# Reading an antibody interface on monooxygenase YdhR

One aspartate, set in a helix of the bacterial monooxygenase YdhR, lies at the centre of this binding site, and both chains of an antibody Fv converge on it.

Target sequence: MKQLLVFEFPSTGPFGPEAEAAYADLADDIAGQEGLVWKVWTEDPQREVAGGVYLFADEASARAYVEKHTARLAGFGITDITATAYEVNEGLSRVDHALLER

Starting design: VH: QVQLVESGGGVVRPGRSLRLSCAASGFSISKFKMNWVRQAPGKGLEWVAYIRPHAGRKYYRDSVKGRFTISRDDSKNTLYLQMNSLRTEDTAVYYCARRGNPFSDDPDADGGMDVWGLGTTVTVSS VL: DIVMTQSPLSLSVTPGEPASISCRSSQSLQYPNGPTKFDWYLQKPGHSPQLLIYLVSNRASGVPDRFSGSGSGTEYTLKISRVEAEDVGVYYCMQDFLGSITFGQGTKLEIK

Predicted starting complex, target first:
């Protein structure tokens, strides 16, 4: 069962192009994550939050990633992490043009 | 054994072109950033370009933008540097180097430029 | 570009004595959340460069524990607790902040 994962956490930056430079290696590592279909990186500088929306192929791979990434973020001093997983209604999502496969 | 071997250097006149190759063996370049670093005679190290894995984004020092093109062919395990409009200040030994990902848990790579080739010499003179 | 300034540019050390090389960046290399991409490299005479330290303080595989790195912000230091003859060469610091890479100008270490 595909899983949609939403992370959000407080962040004072970097954002935008500076974030692209700062986190490019993290993006490369995430791109090789087992079970990942895609990630959309999210940020809101005005609310001082950052995060991501992920689609995983199955619940096990999503759960493994939540554990890994939460620990990784904590190692950088990031606290107050929200990570929520949802099942995907694939039929409705495909009607609305969702890309559910890589 | 992990190895990088550069080739394609030579002596050329200003304005000419050269293509450098870097063949990897003992590991796959597919998950590494790949770099060209040069060293002019008697001078220090100078980064030239790197190309990322995935998506393949390319980065260049300002002085070579528009003249040099870095590329990778992961199926041939080879990195390239196309050098056009060569100038005398491009004279150097050109090193190929892989760079590990500091976020990766790969035990066989460090998070820096941990494997270098022996270099190939490019001489640009009138 | 971020300028990396090494000091001293040359040093001559008696074997067994400590050595220290500093590297100053023209701006802070730290993000609020992320690793500090700062490395040290050694180029022995007639050889390609080799990685010594990555991410400020991590020794690369096979590097003796007499080498250590430290620093933050704009100031970074490489220390050799006891210099040996095999440590001769040119030491370079390197940064990879904001997607640009620059090396310091190099510090030549010689044996007295």
């Amino acid at each position: 069962m595909k899983q949609l994962l939403v992370f959000e956490f407080p962040s004072t930056g970097p954002f935008g192009p500076e974030a692209e430079a700062a986190y490019a290696d993290l993006a490369d590592d995430i791109a090789g994550q087992e079970g990942l279909v895609w990630k959309v990186w999210t940020e809101d500088p005005q609310r001082e939050v950052a995060g991501g929306v992920y689609l995983f192929a199955d619940e096990a791979s999503a759960r493994a990633y939540v554990e890994k990434h939460t620990a990784r973020l904590a190692g950088f001093g990031i606290t107050d992490i929200t990570a929520t997983a949802y099942e995907v209604n694939e039929g409705l999502s495909r009607v609305d043009h969702a890309l559910l496969e890589r | 054994q992990v190895q990088l071997v550069e080739s394609g250097g030579g002596v050329v006149r200003p304005g000419r072109s050269l293509r450098l190759s870097c063949a990897a063996s003992g590991f796959s370049i597919s998950k590494f950033k790949m770099n060209w670093v040069r060293q002019a005679p008697g001078k220090g190290l100078e980064w030239v370009a790197y190309i990322r894995p995935h998506a393949g984004r390319k980065y260049y020092r300002d002085s070579v933008k528009g003249r040099f093109t870095i590329s990778r062919d992961d199926s041939k395990n080879t990195l390239y540097l196309q050098m056009n409009s060569l100038r005398t200040e491009d004279t150097a030994v050109y090193y190929c180097a892989r760079r590990g990902n500091p976020f990766s848990d790969d035990p066989d790579a460090d998070g820096g430029m941990d494997v270098w080739g022996l270099g190939t010499t490019v001489t640009v003179s009138s | 570009d971020i300028v990396m300034t090494q000091s001293p540019l040359s040093l001559s050390v008696t074997p067994g004595e400590p050595a220290s090389i500093s590297c100053r960046s023209s701006q802070s290399l730290q993000y609020p959340n992320g690793p500090t991409k700062f490395d040290w490299y050694l180029q022995k005479p007639g050889h390609s460069p080799q990685l010594l330290i990555y991410l400020v303080s991590n020794r690369a595989s096979g590097v003796p524990d007499r080498f250590s790195g430290s620093g933050s912000g704009t100031e970074y230091t490489l220390k050799i607790s006891r210099v040996e003859a095999e440590d001769v060469g040119v030491y370079y610091c390197m940064q990879d902040f904001l997607g640009s890479i620059t090396f310091g100008q190099g510090t030549k270490l010689e044996i007295k």

All structures and effects on binding described here come from a prediction model, and none from a laboratory experiment. Numbering runs sequentially along each chain. Antibody residues are marked heavy or light, and the rest belong to the target.

The aspartate is target Asp25, which initially forms salt bridges with heavy Lys33, heavy Arg52 and light Lys37. Heavy CDR-H2 also meets target Asp28, CDR-H3 reaches Leu26 and Phe76, and light CDR-L1 lies along Gly13, Pro14 and Ala22. Each candidate is made from, and compared with, the incumbent, the best design so far.

## CDR-L1 and the heavy loops

What happens when heavy Ser104 goes to Lys in CDR-H3 and light Pro32 to Leu in CDR-L1?

Prediction: A large loss of affinity is expected, and the incumbent stays. Heavy Ser104 only grazes target Asp29, while light Pro32 rests against Gly13. The candidate cannot be placed reliably on the target, so its contacts offer no explanation, and neither edit can be singled out.

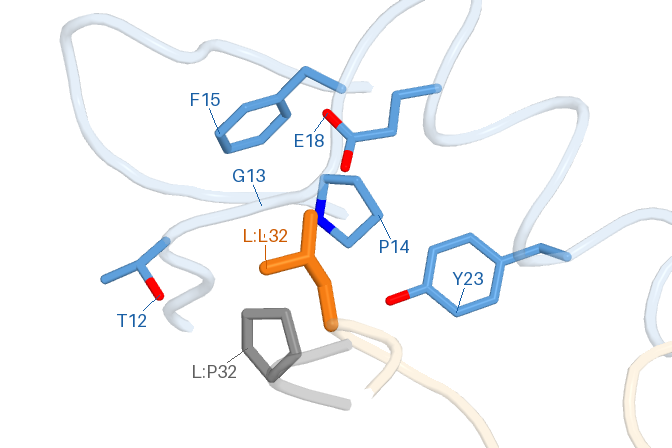
Light Pro32 to Leu, laid onto the earlier design's pose near target Gly13 and Pro14, with the old side chain gray, the new one orange and target residues blue. These views use one predicted model apiece and draw its polar contacts as dashes; the discussion ignores those that don't recur across predictions.

How does heavy Arg52 to Ile in CDR-H2 fare alongside light Pro32 to Met?

Prediction: Predicted binding is far weaker, and both edits are dropped. Heavy Arg52 packs against target Ala24 and forms salt bridges with Asp25 and Asp28. Isoleucine cannot pair with these charges, a plausible cost, but the candidate's placement is uncertain and the methionine may contribute.

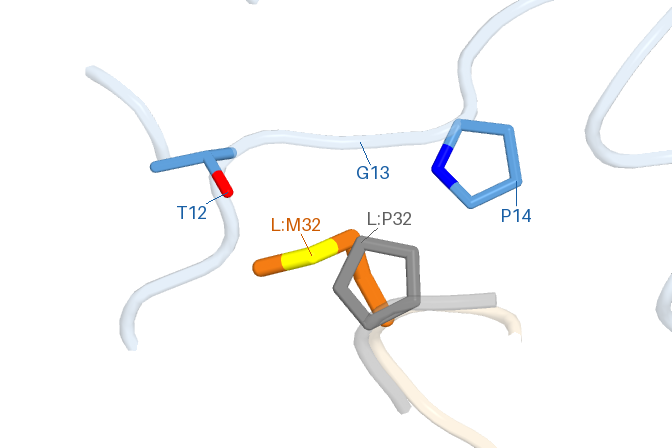
Light Pro32 to Met beside target Thr12, Gly13 and Pro14.

What follows from heavy Asn101 to Arg alone, in CDR-H3?

Prediction: The calculation strongly disfavors it, so asparagine remains. Heavy Asn101 lies against target Asp25 and hydrogen-bonds to its backbone. No dependable binding arrangement emerges with arginine. Although a positive charge might seem suited to this acidic helix, a compact fit probably matters more here.

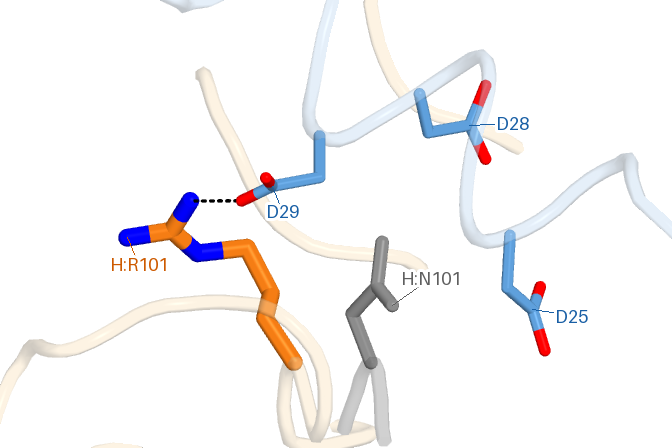
Heavy Asn101 to Arg with target Asp25, Asp28 and Asp29.

What does light Tyr31 to His do in CDR-L1?

Prediction: Predicted affinity is about unchanged, and the incumbent stays. Tyrosine contacts target Pro14 and Ala22. The smaller histidine keeps only Ala22, while light Asn33 gains packing against Tyr23. The tyrosine ring therefore appears replaceable.

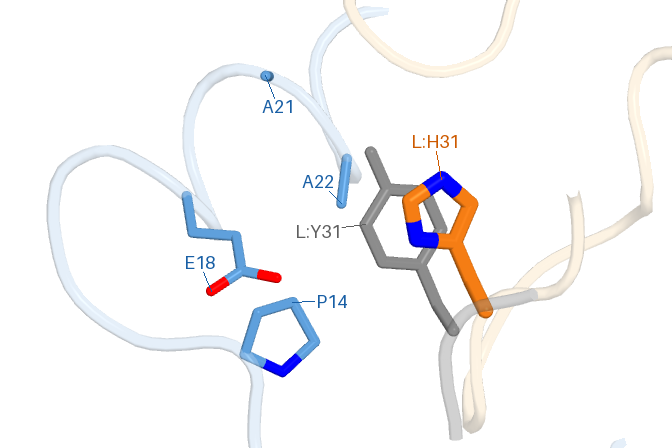
Light Tyr31 to His near target Pro14, Glu18 and Ala22.

How does a candidate with heavy Pro53 to Asn in CDR-H2 and light Pro32 to Gln compare?

Prediction: Modelled binding is much the same, and neither edit is kept. Heavy Asn53 largely gives up proline's contact with target Asp28, and light Gln32 trades packing against Gly13 for a hydrogen bond to Thr12. Light Lys37 gains a hydrogen bond to the target backbone, while heavy His54 and light Asn33 lose such bonds. These shifts may offset each other, and proline at light 32 does not seem essential.

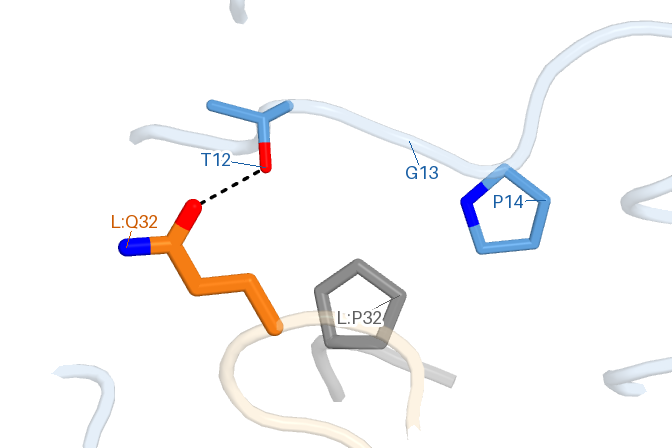
Light Pro32 to Gln beside target Thr12, Gly13 and Pro14.

## Around target Tyr23 and Asp25

What is the effect of light Gly34 to Leu in CDR-L1?

Prediction: Predicted affinity increases, and this candidate becomes the incumbent. Glycine merely brushes target Phe76, whereas leucine packs against Ala22 and Tyr23. Nearby, light Tyr31 gains a hydrogen bond to Glu18 and light Leu98 reaches Ala22, though light Asn33 loses its bond to the Gly13 backbone. The likely benefit is covering nonpolar surface that glycine, without a side chain, cannot reach.

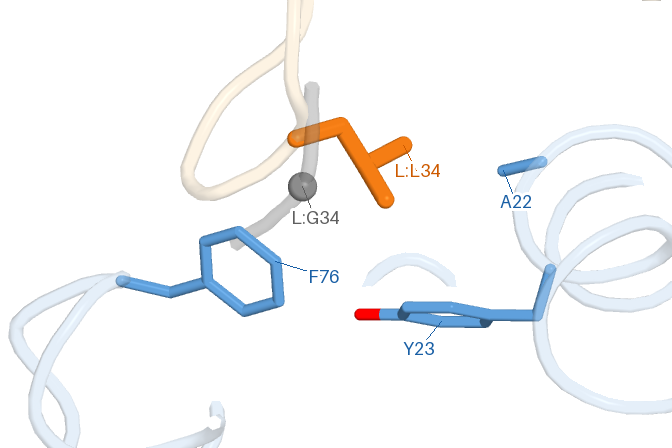
Light Gly34 to Leu with target Ala22, Tyr23 and Phe76.

What comes of pairing heavy Arg52 to Tyr with light Pro35 to Leu in CDR-L1?

Prediction: The pair is expected to reduce affinity and is set aside. Heavy Tyr52 lies against target Ala24, Asp25 and Asp28 and hydrogen-bonds to Asp25, but arginine's salt bridges are gone. Light 35 contacts Phe76 either way. Lost charge pairing may outweigh new hydrogen bonds from heavy His54 and heavy Asn101 to Asp28, although removing the proline could also matter.

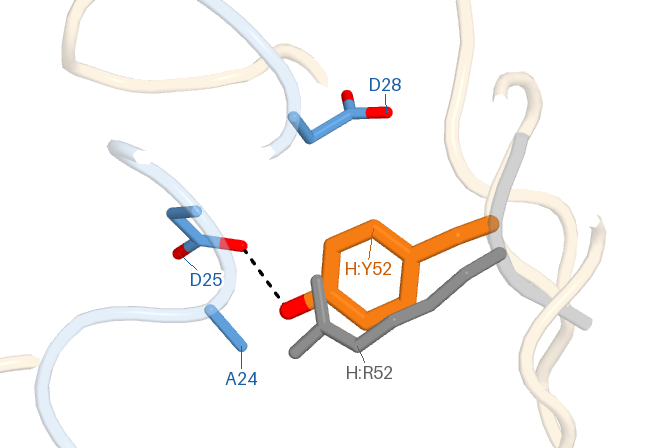
Heavy Arg52 to Tyr with target Ala24, Asp25 and Asp28.

How do light Tyr31 to Leu and light Lys37 to Tyr, both in CDR-L1, fare together?

Prediction: The calculation favors this candidate, and both edits carry forward. Light Leu31 only skims target Pro14, Glu18 and Ala22, giving up tyrosine's packing and hydrogen bond. Light Tyr37 replaces the salt bridge to Asp25 with a hydrogen bond and packing. Elsewhere, heavy Asp105 pairs with Lys68, light Asn33 bonds to the Phe76 backbone, and light Leu34 exchanges Ala22 for Pro14. Tyrosine may suit an aspartate that already has positive partners, but neither edit is tested alone.

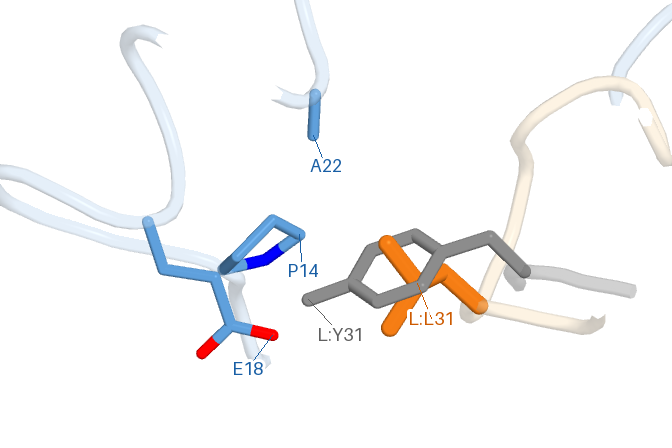
Light Tyr31 to Leu near target Pro14, Glu18 and Ala22.

What happens with light Leu34 to Glu?

Prediction: Predicted affinity decreases sharply, so leucine stays. Glutamate keeps leucine's contact with target Tyr23 but loses Pro14, and light Asn33 loses its bond to the Phe76 backbone. Placing a charge against this largely nonpolar patch probably strips water from it with little compensation.

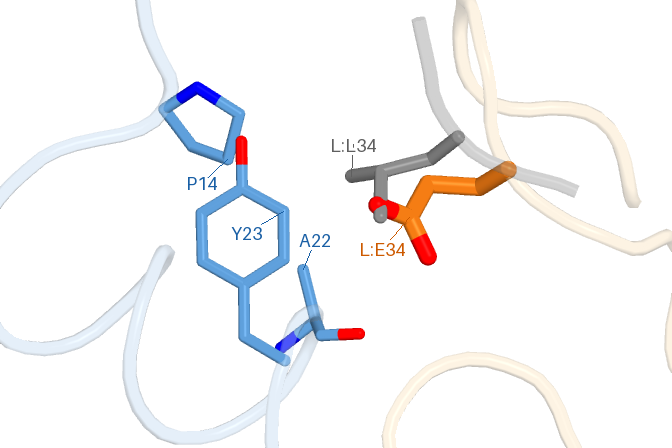
Light Leu34 to Glu with target Pro14, Ala22 and Tyr23.

What results from heavy Lys33 to Tyr in CDR-H1 plus heavy Ala109 to Val in CDR-H3?

Prediction: The result is a predicted loss, leaving the incumbent in place. Heavy Tyr33 exchanges lysine's salt bridge to target Asp25 for hydrogen bonds and packing with Asp25 and Asp28, and heavy Arg99 gains a bridge to Asp25. Heavy 109 makes no lasting target contact in either form. The contacts do not explain the loss or show which edit causes it.

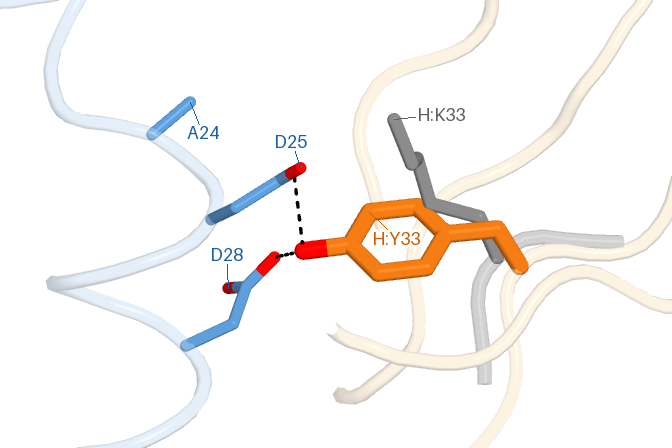
Heavy Lys33 to Tyr with target Ala24, Asp25 and Asp28.

## Target Phe76 and the rim of the site

How does heavy Arg57 to Asn in CDR-H2 fare with heavy Phe103 to Trp in CDR-H3?

Prediction: Predicted binding is stronger, making this the incumbent. Heavy Arg57 hardly reaches target Glu20, and asparagine has no consistent contact. Heavy Trp103 retains phenylalanine's packing against Asp25, Leu26 and Phe76 and its backbone hydrogen bond to Arg72, while trading packing against Asp29 and Arg72 for Tyr23. Heavy Arg99 replaces heavy Lys33 as a partner of Asp25, and light Leu34 regains Ala22. The larger ring plausibly fits the hydrophobic patch better, though the two edits cannot be separated.

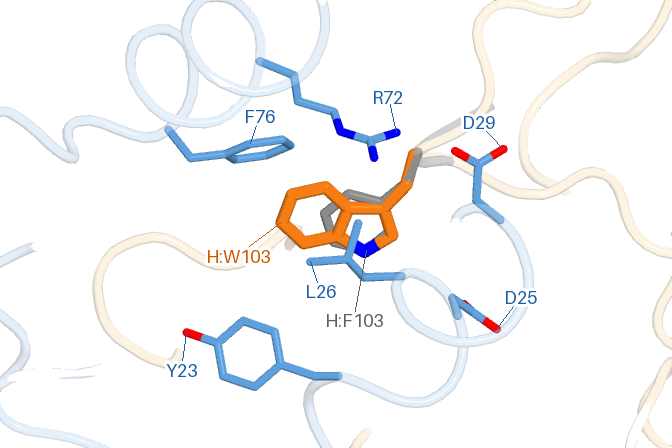
Heavy Phe103 to Trp among target Tyr23, Leu26, Arg72 and Phe76.

What do heavy Asp105 to Ile in CDR-H3 and light Leu34 to Ile do?

Prediction: Computed affinity holds about level, and the incumbent stays. Heavy Ile105 packs against target Lys68 in place of a salt bridge, and light Ile34 matches leucine's contacts with Pro14, Ala22 and Tyr23. This suggests that the bridge is replaceable and that either aliphatic side chain serves at light 34.

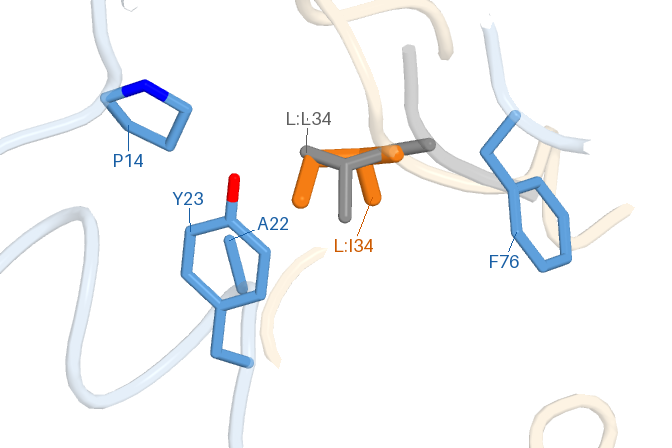
Light Leu34 to Ile with target Pro14, Ala22, Tyr23 and Phe76.

What is the effect of light Leu98 to Asp in CDR-L3?

Prediction: Little change in affinity is expected, and leucine is retained. Aspartate gives up leucine's packing against target Ala21 and Ala22. Light Leu34 also loses Ala22, while heavy Trp103 gains packing against Arg72. Light 98 seems peripheral, perhaps letting a charge remain in water.

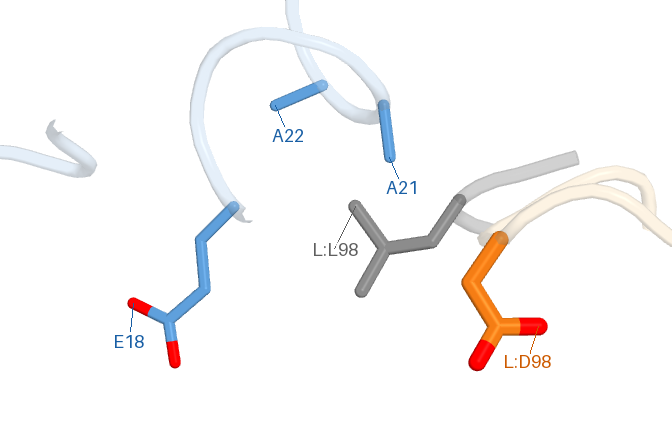
Light Leu98 to Asp near target Glu18, Ala21 and Ala22.

How does heavy Ser104 to Thr combine with light Leu31 to Ile?

Prediction: The calculation has no clear preference, so neither edit is adopted. Before and after, heavy 104 only grazes target Asp29, and light 31 has just glancing contact around Ala22. These conservative edits probably alter too little of the interface to matter.

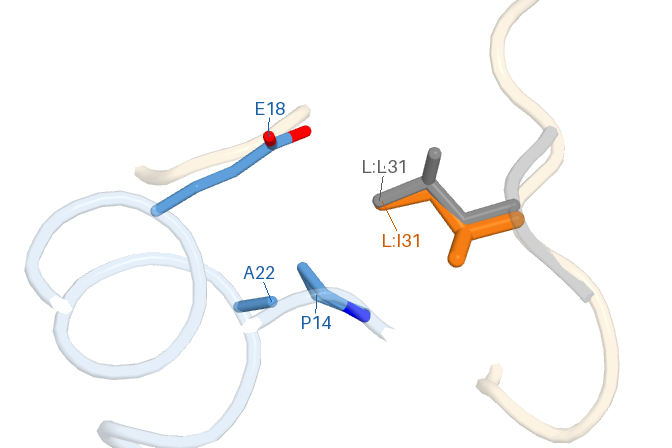
Light Leu31 to Ile near target Pro14, Glu18 and Ala22.

What follows from heavy Pro102 to Gln in CDR-H3 with light Asn33 to Leu in CDR-L1?

Prediction: Predicted affinity decreases, and the incumbent stands. Heavy Gln102 loses proline's packing against target Asp25 and only brushes Phe76. Light Leu33 still meets Ile78, but its side chain cannot hydrogen-bond to the Phe76 backbone. Light Tyr37 also loses packing against Asp25, although heavy Lys33 regains its bridge there. Either a looser heavy loop or the missing hydrogen bond could be responsible.

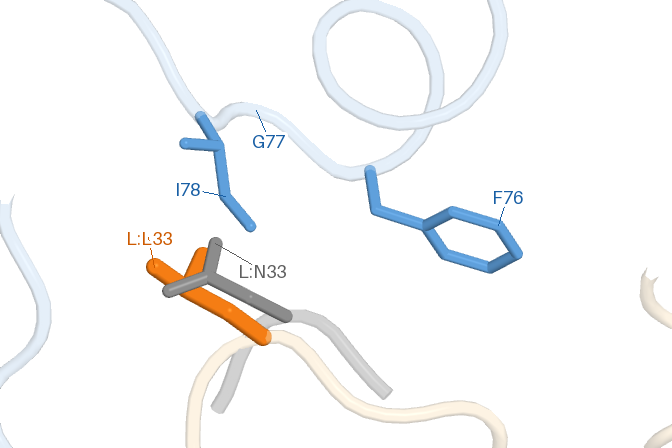
Light Asn33 to Leu beside target Phe76, Gly77 and Ile78.

## The interface as a whole

The best design overall combines light Tyr31 to Leu, light Gly34 to Leu, light Lys37 to Tyr, heavy Arg57 to Asn and heavy Phe103 to Trp. Its predicted binding is far stronger than the starting design's, and its interface is modelled with confidence.

Final design: VH: QVQLVESGGGVVRPGRSLRLSCAASGFSISKFKMNWVRQAPGKGLEWVAYIRPHAGNKYYRDSVKGRFTISRDDSKNTLYLQMNSLRTEDTAVYYCARRGNPWSDDPDADGGMDVWGLGTTVTVSS VL: DIVMTQSPLSLSVTPGEPASISCRSSQSLQLPNLPTYFDWYLQKPGHSPQLLIYLVSNRASGVPDRFSGSGSGTEYTLKISRVEAEDVGVYYCMQDFLGSITFGQGTKLEIK

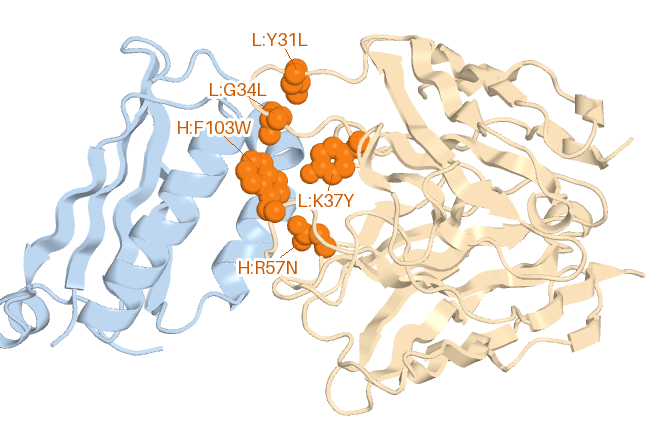
The whole final complex, with the target pale blue, the binder pale orange and side chains that differ from the start as orange spheres.

Against the acidic helix bearing target Asp25 and Asp28, the predictions favor a mix of charge and close polar fit: arginine at heavy 52, supported by heavy Arg99, and a compact asparagine at heavy 101. Heavy His54, heavy Pro102 and light Tyr37 complete this arrangement. Over the nonpolar surface of target Pro14, Ala22, Tyr23, Leu26 and Phe76, they favor designs with leucine or isoleucine at light 34 and a large aromatic ring at heavy 103, with light Asn33 bonding to the neighbouring target backbone. Light 31, light 98 and heavy 105 appear more tolerant.

The edits most clearly disfavored are glutamate at light 34 and arginine at heavy 101. Paired edits also suggest caution in replacing heavy Arg52, heavy Lys33, heavy Pro102 or light Asn33, and in placing lysine at heavy 104 or leucine or methionine at light 32.